Engineer: The target is a DUF4280 domain-containing protein from Rhodobacterales.

Target sequence: MSFLLHQGAQVMCSHAGQANPTTASLRVKLGGQPATTMAHTYMIAGCPFTTPEPAPKPCTIVQWTTPATRLRIEGQPALLSTSQGICNGPLGVQGTPQVVMQQTRVRGQ

Starting nanobody, numbered sequentially along its chain: AVQLQASGGGFVQPGGSLRLSCAASGFPSNNGDMGWFRQAPGKEREFVSYILDYGGATYYADSVKGRFTISRDNSKNTVYLQMNSLRAEDTATYYCAKEYVDFRSRNAEPIRYWGQGTQVTVSS

Computed backbone of the complex, before any changes:
């Protein structure tokens, strides 16, 4: 069982960059924060990943792949604390999103 | 306590092969990029090879491309370095490294951990 993500959740890339939604639900809030769905883009800031040569190649954006299967918000599958995805950057796929913190009152599938 | 245990070094003739292993233990999870660095006497530690956790992309220093192959087994939290066509210039202490992020922490950041190293000596 998993918890719904909202705009206040802490999501990171594999290299500890911060992934934040650029938009969120206008109508549904969880603990005072807007819920997020597959319609809401998570952008990554502050990813420190560098190739060993070195060359900075930070993760920039999350592409979610496994949202909720039974719960939709505004017609879109909700995002969950257990949702998987990929993090894209200049090298293509270079990591995965990690949900570090989320609200713990509202569960979903 | 976290530990990186490198093994597989030894003496070998030029043109020979060795396979290094590095087992990571004590980490809360098996995530993290891993790789190998080396240090010859009187020189700075230098990059040899790196393998990403996700997707398995690999990187090699120019001096070892085509001769060394890095791989990993995430179920064992272990990285390997297959070293072929060894040369005298490859003589060094080989150190494995792991960059780990503890995602249980709100202040997570990547931290590089080092093993104690294993000696590779290539001589005729």
């Amino acid at each position: 069982m998993s918890f719904l993500l909202h705009q206040g959740a802490q999501v990171m890339c594999s290299h500890a960059g911060q992934a934040n939604p650029t938009t969120a639900s206008l109508r549904v809030k969880l603990g005072g924060q807007p819920a997020t769905t597959m319609a809401h883009t998570y952008m990554i800031a502050g990813c420190p990943f560098t190739t060993p040569e070195p060359a900075p190649k930070p993760c920039t954006i999350v592409q979610w792949t496994t949202p909720a299967t039974r719960l939709r918000i505004e017609g879109q599958p909700a995002l969950l604390s257990t949702s998987q995805g990929i993090c894209n950057g200049p090298l293509g796929v270079q990591g995965t999103p990690q949900v570090v913190m989320q609200q713990t009152r509202v569960r979903g599938q | 306590a976290v530990q990186l245990q490198a093994s597989g070094g030894g003496f070998v003739q030029p043109g020979g092969s060795l396979r290094l292993s590095c087992a990571a233990s004590g980490f809360p999870s098996n995530n993290g990029d891993m790789g190998w660095f080396r240090q010859a006497p009187g020189k700075e530690r230098e990059f040899v090879s790196y393998i990403l956790d996700y997707g398995g992309a690999t990187y090699y220093a120019d001096s070892v491309k085509g001769r060394f192959t890095i791989s990993r087994d995430n179920s064992k939290n272990t990285v390997y370095l297959q070293m072929n066509s060894l040369r005298a210039e490859d003589t060094a202490t080989y150190y494995c490294a792991k960059e780990y992020v503890d995602f249980r922490s709100r202040n997570a950041e990547p931290i590089r951990y080092w093993g104690q190293g294993t000696q590779v000596t290539v001589s005729s």

All structures and binding outcomes here are inferred by computation, not measured.

Is the binder substitution Asp33Tyr tolerated without loss of affinity?

Analyst: No, predicted affinity falls. Asp33 in CDR1 hydrogen-bonds to target His15, whereas the tyrosine variant has no reliable pose. A bulky ring probably cannot replace the short carboxylate as the histidine's partner.

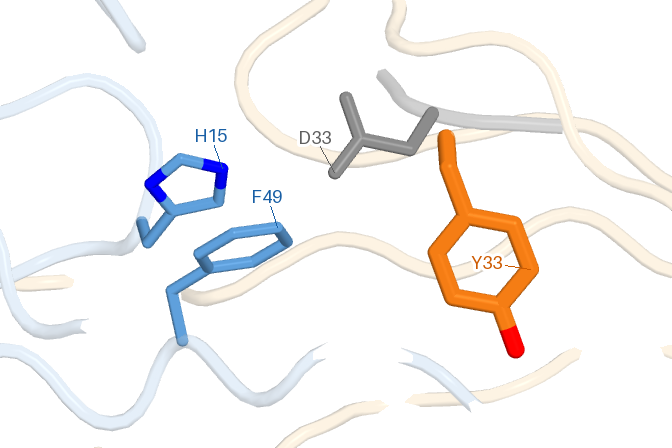
Asp33Tyr is overlaid on the baseline pose near target His15 and Phe49, with the old side chain gray, the new orange and target residues blue. The close-ups each come from a single predicted structure, whose polar contacts are dashed; a bond that most other predictions lack is treated as absent in the text.

Engineer: Rate Tyr50Lys as positive, negative or null for affinity.

Analyst: Negative, the predictions suggest. Tyr50 in CDR2 rests against target Pro52, and with lysine no convincing complex emerges. Aromatic rings pair well with proline, which a flexible, charged chain may struggle to match.

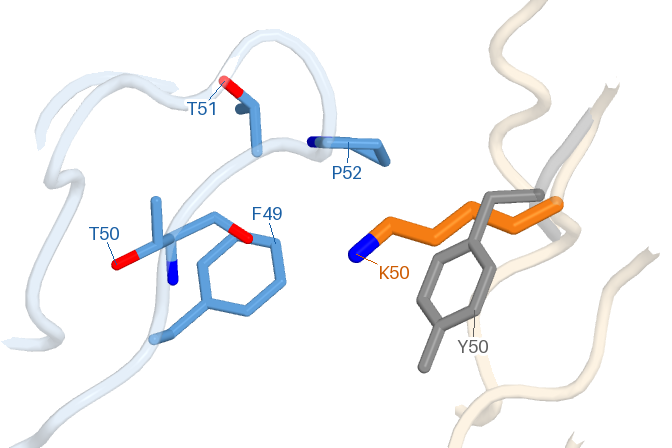
Tyr50Lys is overlaid on the baseline pose beside target Phe49 through Pro52.

Engineer: How does Val101Ile + Ala108Gly affect the bound state?

Analyst: It is predicted to be destabilised. In CDR3, Val101 contacts target His15 and Ala16, and Ala108 meets target Met12. The variant cannot be placed confidently. Either extra bulk or a looser backbone could be responsible.

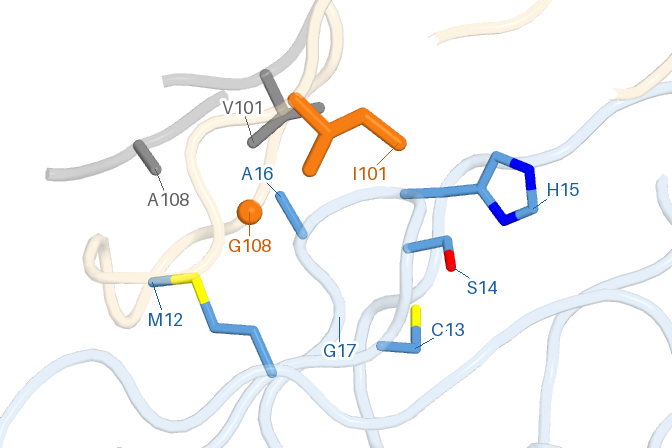
Val101Ile + Ala108Gly is overlaid on the baseline pose along target Met12 through Gly17.

Engineer: Is Tyr59Phe + Ser105Phe tolerated?

Analyst: Yes, and predicted affinity even improves, making this the baseline. Without its hydroxyl, CDR2 residue 59 keeps target Thr51 and Leu91 but leaves Pro52. CDR3 residue 105 still grazes target Val100 and now also Met12, against which binder Ala108 stops packing. Lower polarity may suit these largely hydrophobic patches, but neither substitution can be credited alone.

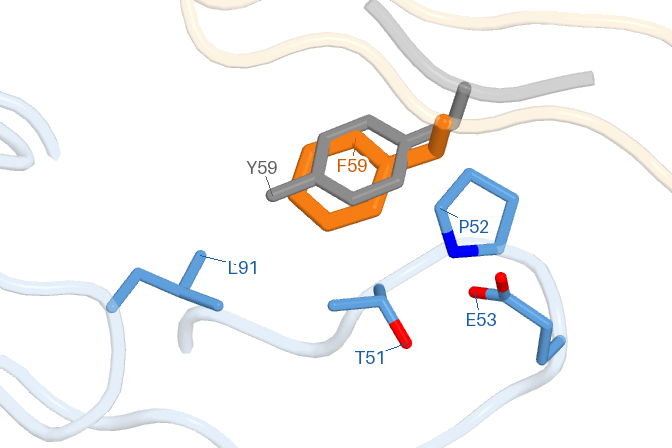
Tyr59Phe is shown with target Thr51, Pro52, Glu53 and Leu91.

Engineer: How do you rate Glu109Lys?

Analyst: Positive for predicted affinity, so it joins the baseline. Both side chains at this CDR3 position only brush target Ala16. The charge reversal might matter, but the contacts do not explain the gain.

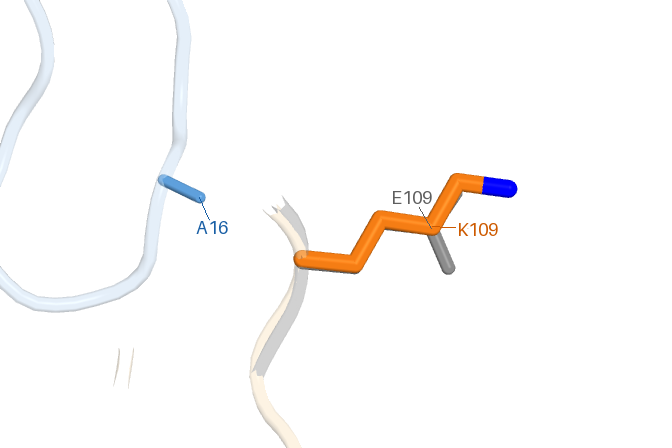
Glu109Lys is shown beside target Ala16.

Engineer: How would you characterise the impact of Tyr54Gln + Phe59Ile?

Analyst: The modelled bound state is stabilised, and both carry forward. In CDR2, Tyr54 covers target Ile86, Val93, Gly95 and Thr96, while glutamine keeps only Thr96. Ile59 holds target Thr51 and Leu91 but not Pro52, which Phe59 reaches in the preceding baseline.

Elsewhere, framework Phe37 gains target Pro52, framework Phe47 gains target Glu53, and binder Asp53 hydrogen-bonds to target Ser14, though binder Phe103 leaves target Cys13. Shedding two rings may let the nanobody settle differently.

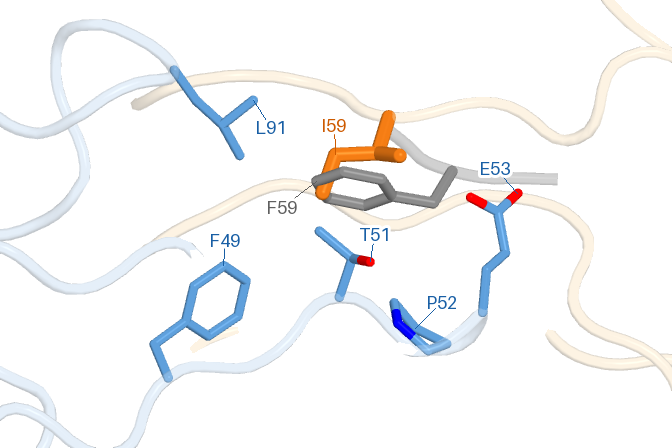
Phe59Ile is shown with target Phe49, Thr51, Pro52 and Leu91.

Engineer: Does Phe103Tyr + Ala108Ser preserve affinity?

Analyst: No, computed affinity drops. In CDR3, Tyr103 keeps the ring's contacts with target Met12, Ser14, Gln98 and Val100 and adds hydrogen bonds to the backbone of Cys13 and Ser14. Residue 108 still skims target Ala16, and binder Ile59 gains target Phe49. The new bonds may not repay the cost of stripping water from a hydroxyl, though serine could also contribute.

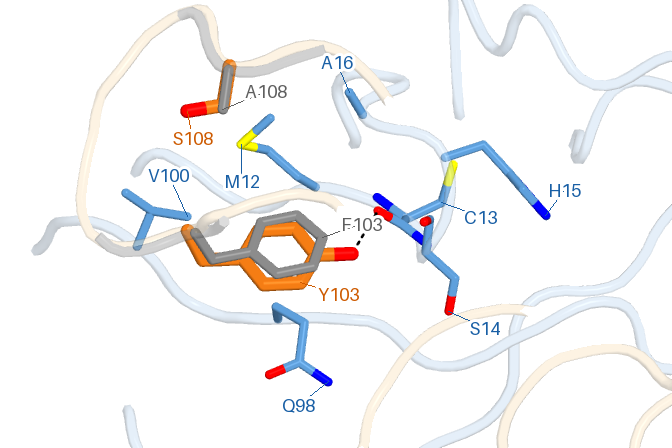
Phe103Tyr + Ala108Ser is shown with target Met12 through Ala16, Gln98 and Val100.

Engineer: Is Ala57Glu positive, negative or null?

Analyst: Strongly negative for predicted affinity. Ala57 in CDR2 touches target Leu91 and forms a backbone-to-backbone hydrogen bond with Val93, in a target strand. Glutamate keeps the packing but loses the bond, perhaps because its size and charge prevent a close approach.

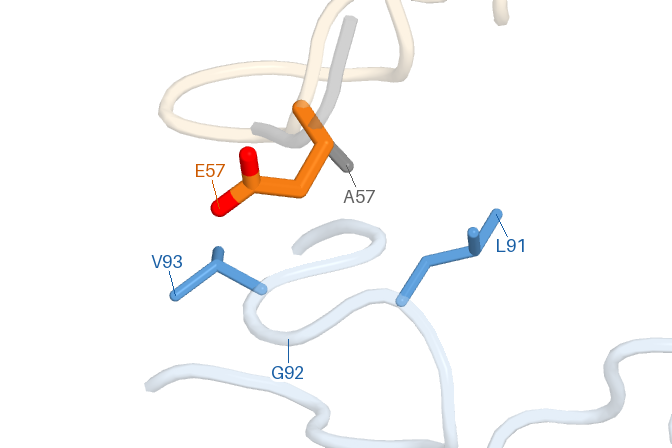
Ala57Glu is shown with target Leu91, Gly92 and Val93.

Engineer: What does Asp53Ser do to the bound state?

Analyst: It destabilises the predicted complex. Asp53 in CDR2 touches and hydrogen-bonds to target Ser14, while serine finds no lasting partner. Binder Gln54 gains target Gly95, but binder Ala57 loses both its contacts, suggesting that the aspartate helps position the whole loop.

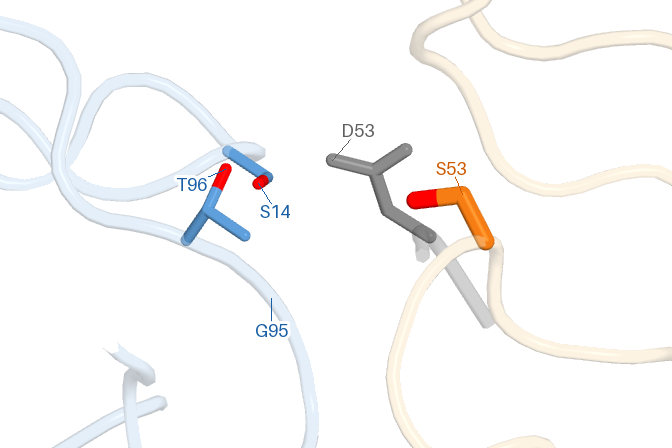
Asp53Ser is shown with target Ser14, Gly95 and Thr96.

Engineer: Is Asp33Ser + Asp53Thr tolerated?

Analyst: No, predicted affinity falls sharply. The aspartates bond to target His15 and Ser14 respectively, and without them no dependable pose appears. Neutral hydroxyls seem poor replacements for these carboxylates.

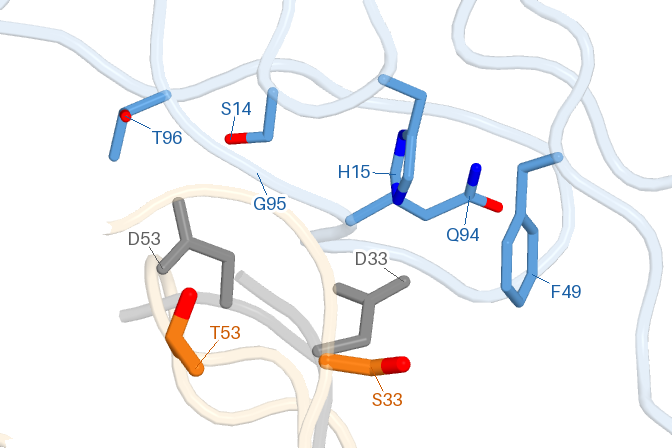
Asp33Ser + Asp53Thr is overlaid on the baseline pose near target Ser14 and His15.

Engineer: Rate Asp33Thr + Tyr50Trp for affinity.

Analyst: Strongly negative, by prediction. Trp50 packs against target Pro52, which Tyr50 only grazes in the current baseline, but Thr33 reduces the hydrogen bond with target His15 to a faint touch. The added packing apparently cannot compensate.

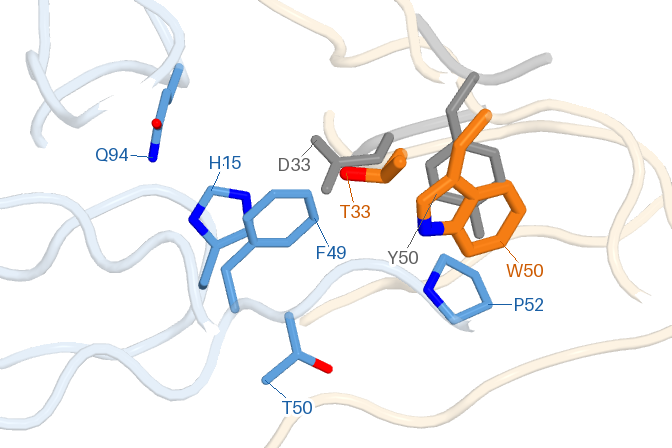
Asp33Thr + Tyr50Trp is shown with target His15, Phe49 and Pro52.

Engineer: How does the bound state respond to Asp33Thr + Tyr50Val?

Analyst: It is predicted to be greatly destabilised, with no trustworthy pose. The carboxylate facing target His15 and the ring near target Pro52 are both gone. Thr33 fares badly with either a larger or a smaller residue 50, which implicates the missing aspartate without isolating it.

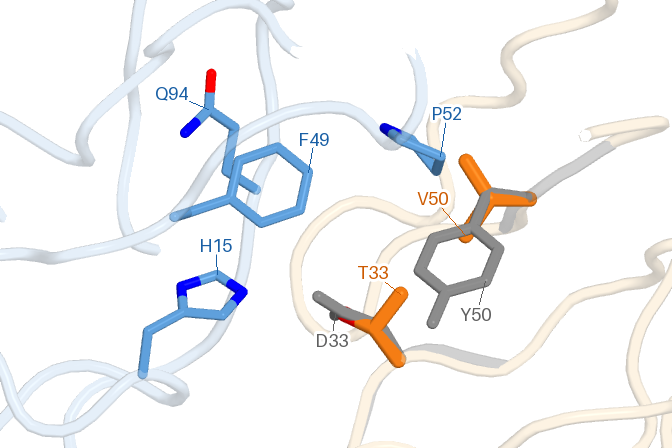
Asp33Thr + Tyr50Val is overlaid on the baseline pose near target His15 and Pro52.

Engineer: Can the binder accept Ala57Met + Phe103Val without losing affinity?

Analyst: No, a large loss is expected, and the binder's placement becomes uncertain. Methionine may crowd alanine's spot by target Leu91 and Val93, while valine probably cannot span target Met12, Ser14, Gln98 and Val100 as the ring does.

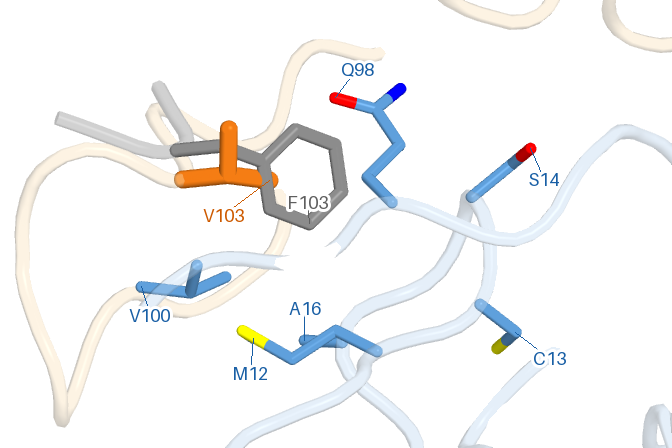
Phe103Val is shown with target Met12, Ser14, Gln98 and Val100.

Engineer: What is your rating of Phe103Tyr + Arg106Met?

Analyst: Negative for computed affinity. Tyr103 again bonds to the backbone of target Cys13 and Ser14, though it stops packing against Ser14. Arg106 in CDR3 hydrogen-bonds to target Gln10 and lies against Val100 and Met101, whereas methionine merely brushes target Gln10, Met12 and Met101. Arginine's long chain and polar tip may both matter.

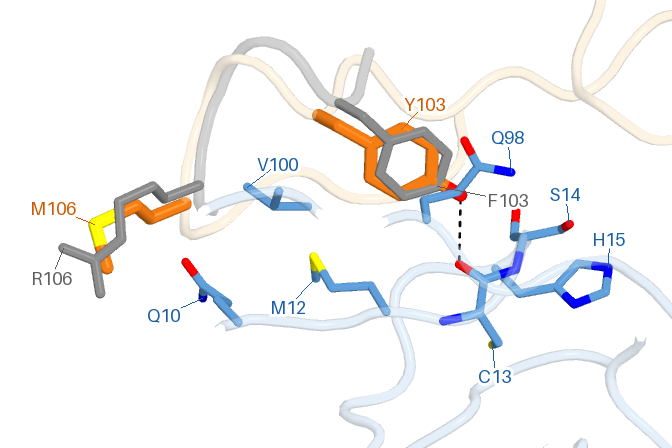
Phe103Tyr + Arg106Met is shown with target Gln10, Met12, Cys13, Ser14 and Val100.

Engineer: How would you characterise Gln54Ser + Val101Leu?

Analyst: The modelled bound state is destabilised. Ser54 retains target Thr96, while Leu101 keeps target Ala16 but trades His15 for Ser14. Binder Phe103 exchanges target Ser14 and Val100 for Cys13, and binder Pro110 loses target Pro48, although binder Ile59 gains target Phe49. The longer leucine may displace CDR3.

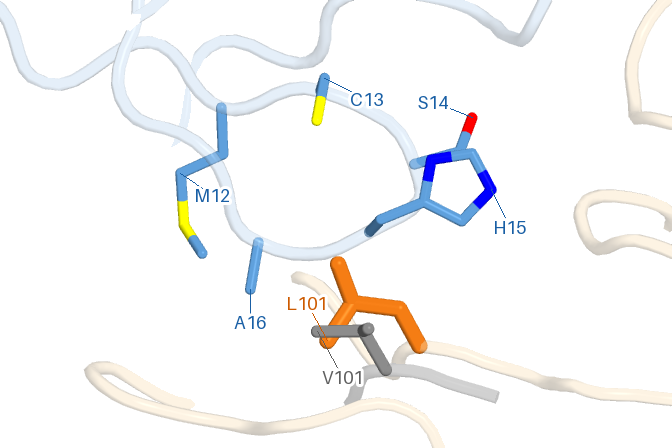
Val101Leu is shown with target Met12 through Ala16.

Engineer: Is Asp53Ser + Phe103Tyr tolerated?

Analyst: No, much of the predicted affinity is lost. Ser53 again lets go of target Ser14, binder Ala57 loses target Leu91 and Val93, and binder Gln54 gains target Gly95. Tyr103 keeps the ring's packing and bonds to the backbone of target Ser14, yet the loss exceeds that of Asp53Ser alone, suggesting that tyrosine carries its own cost.

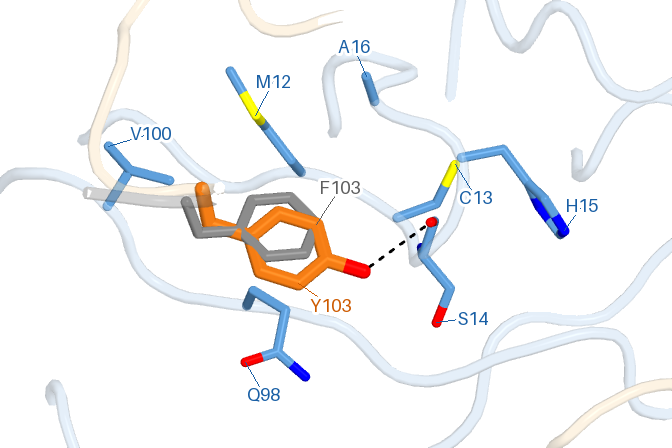
Phe103Tyr is shown with target Met12, Ser14, Gln98 and Val100.

Engineer: Which design is best overall?

Analyst: The baseline carrying Tyr54Gln + Tyr59Ile + Ser105Phe + Glu109Lys. It is predicted to bind far better than the start, with moderate confidence in its interface.

Final sequence: AVQLQASGGGFVQPGGSLRLSCAASGFPSNNGDMGWFRQAPGKEREFVSYILDQGGATIYADSVKGRFTISRDNSKNTVYLQMNSLRAEDTATYYCAKEYVDFRFRNAKPIRYWGQGTQVTVSS

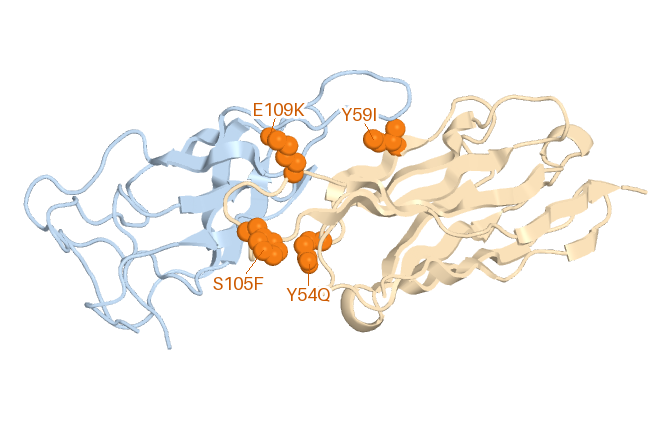
The final complex shows the target in pale blue and the binder in pale orange, with side chains changed from the start as orange spheres.

Engineer: What does this target want from a binder?

Analyst: The predictions favor aspartates at binder positions 33 and 53, bonding to target His15 and Ser14, and a small Ala57 whose backbone pairs with target Val93. In CDR3 they favor compact Val101 against target His15 and Ala16, Phe103 across target Met12 and Val100, and Arg106 at target Gln10. Binder aromatics at 37, 47 and 50 sit by target Pro52, while hydrophobic Ile59 meets target Thr51 and Leu91.

They disfavor replacing either aspartate, lysine at 50 and glutamate at 57. Enlarging residue 101, shrinking residue 103 or giving its ring a hydroxyl also looks unfavorable, although that evidence comes from paired substitutions.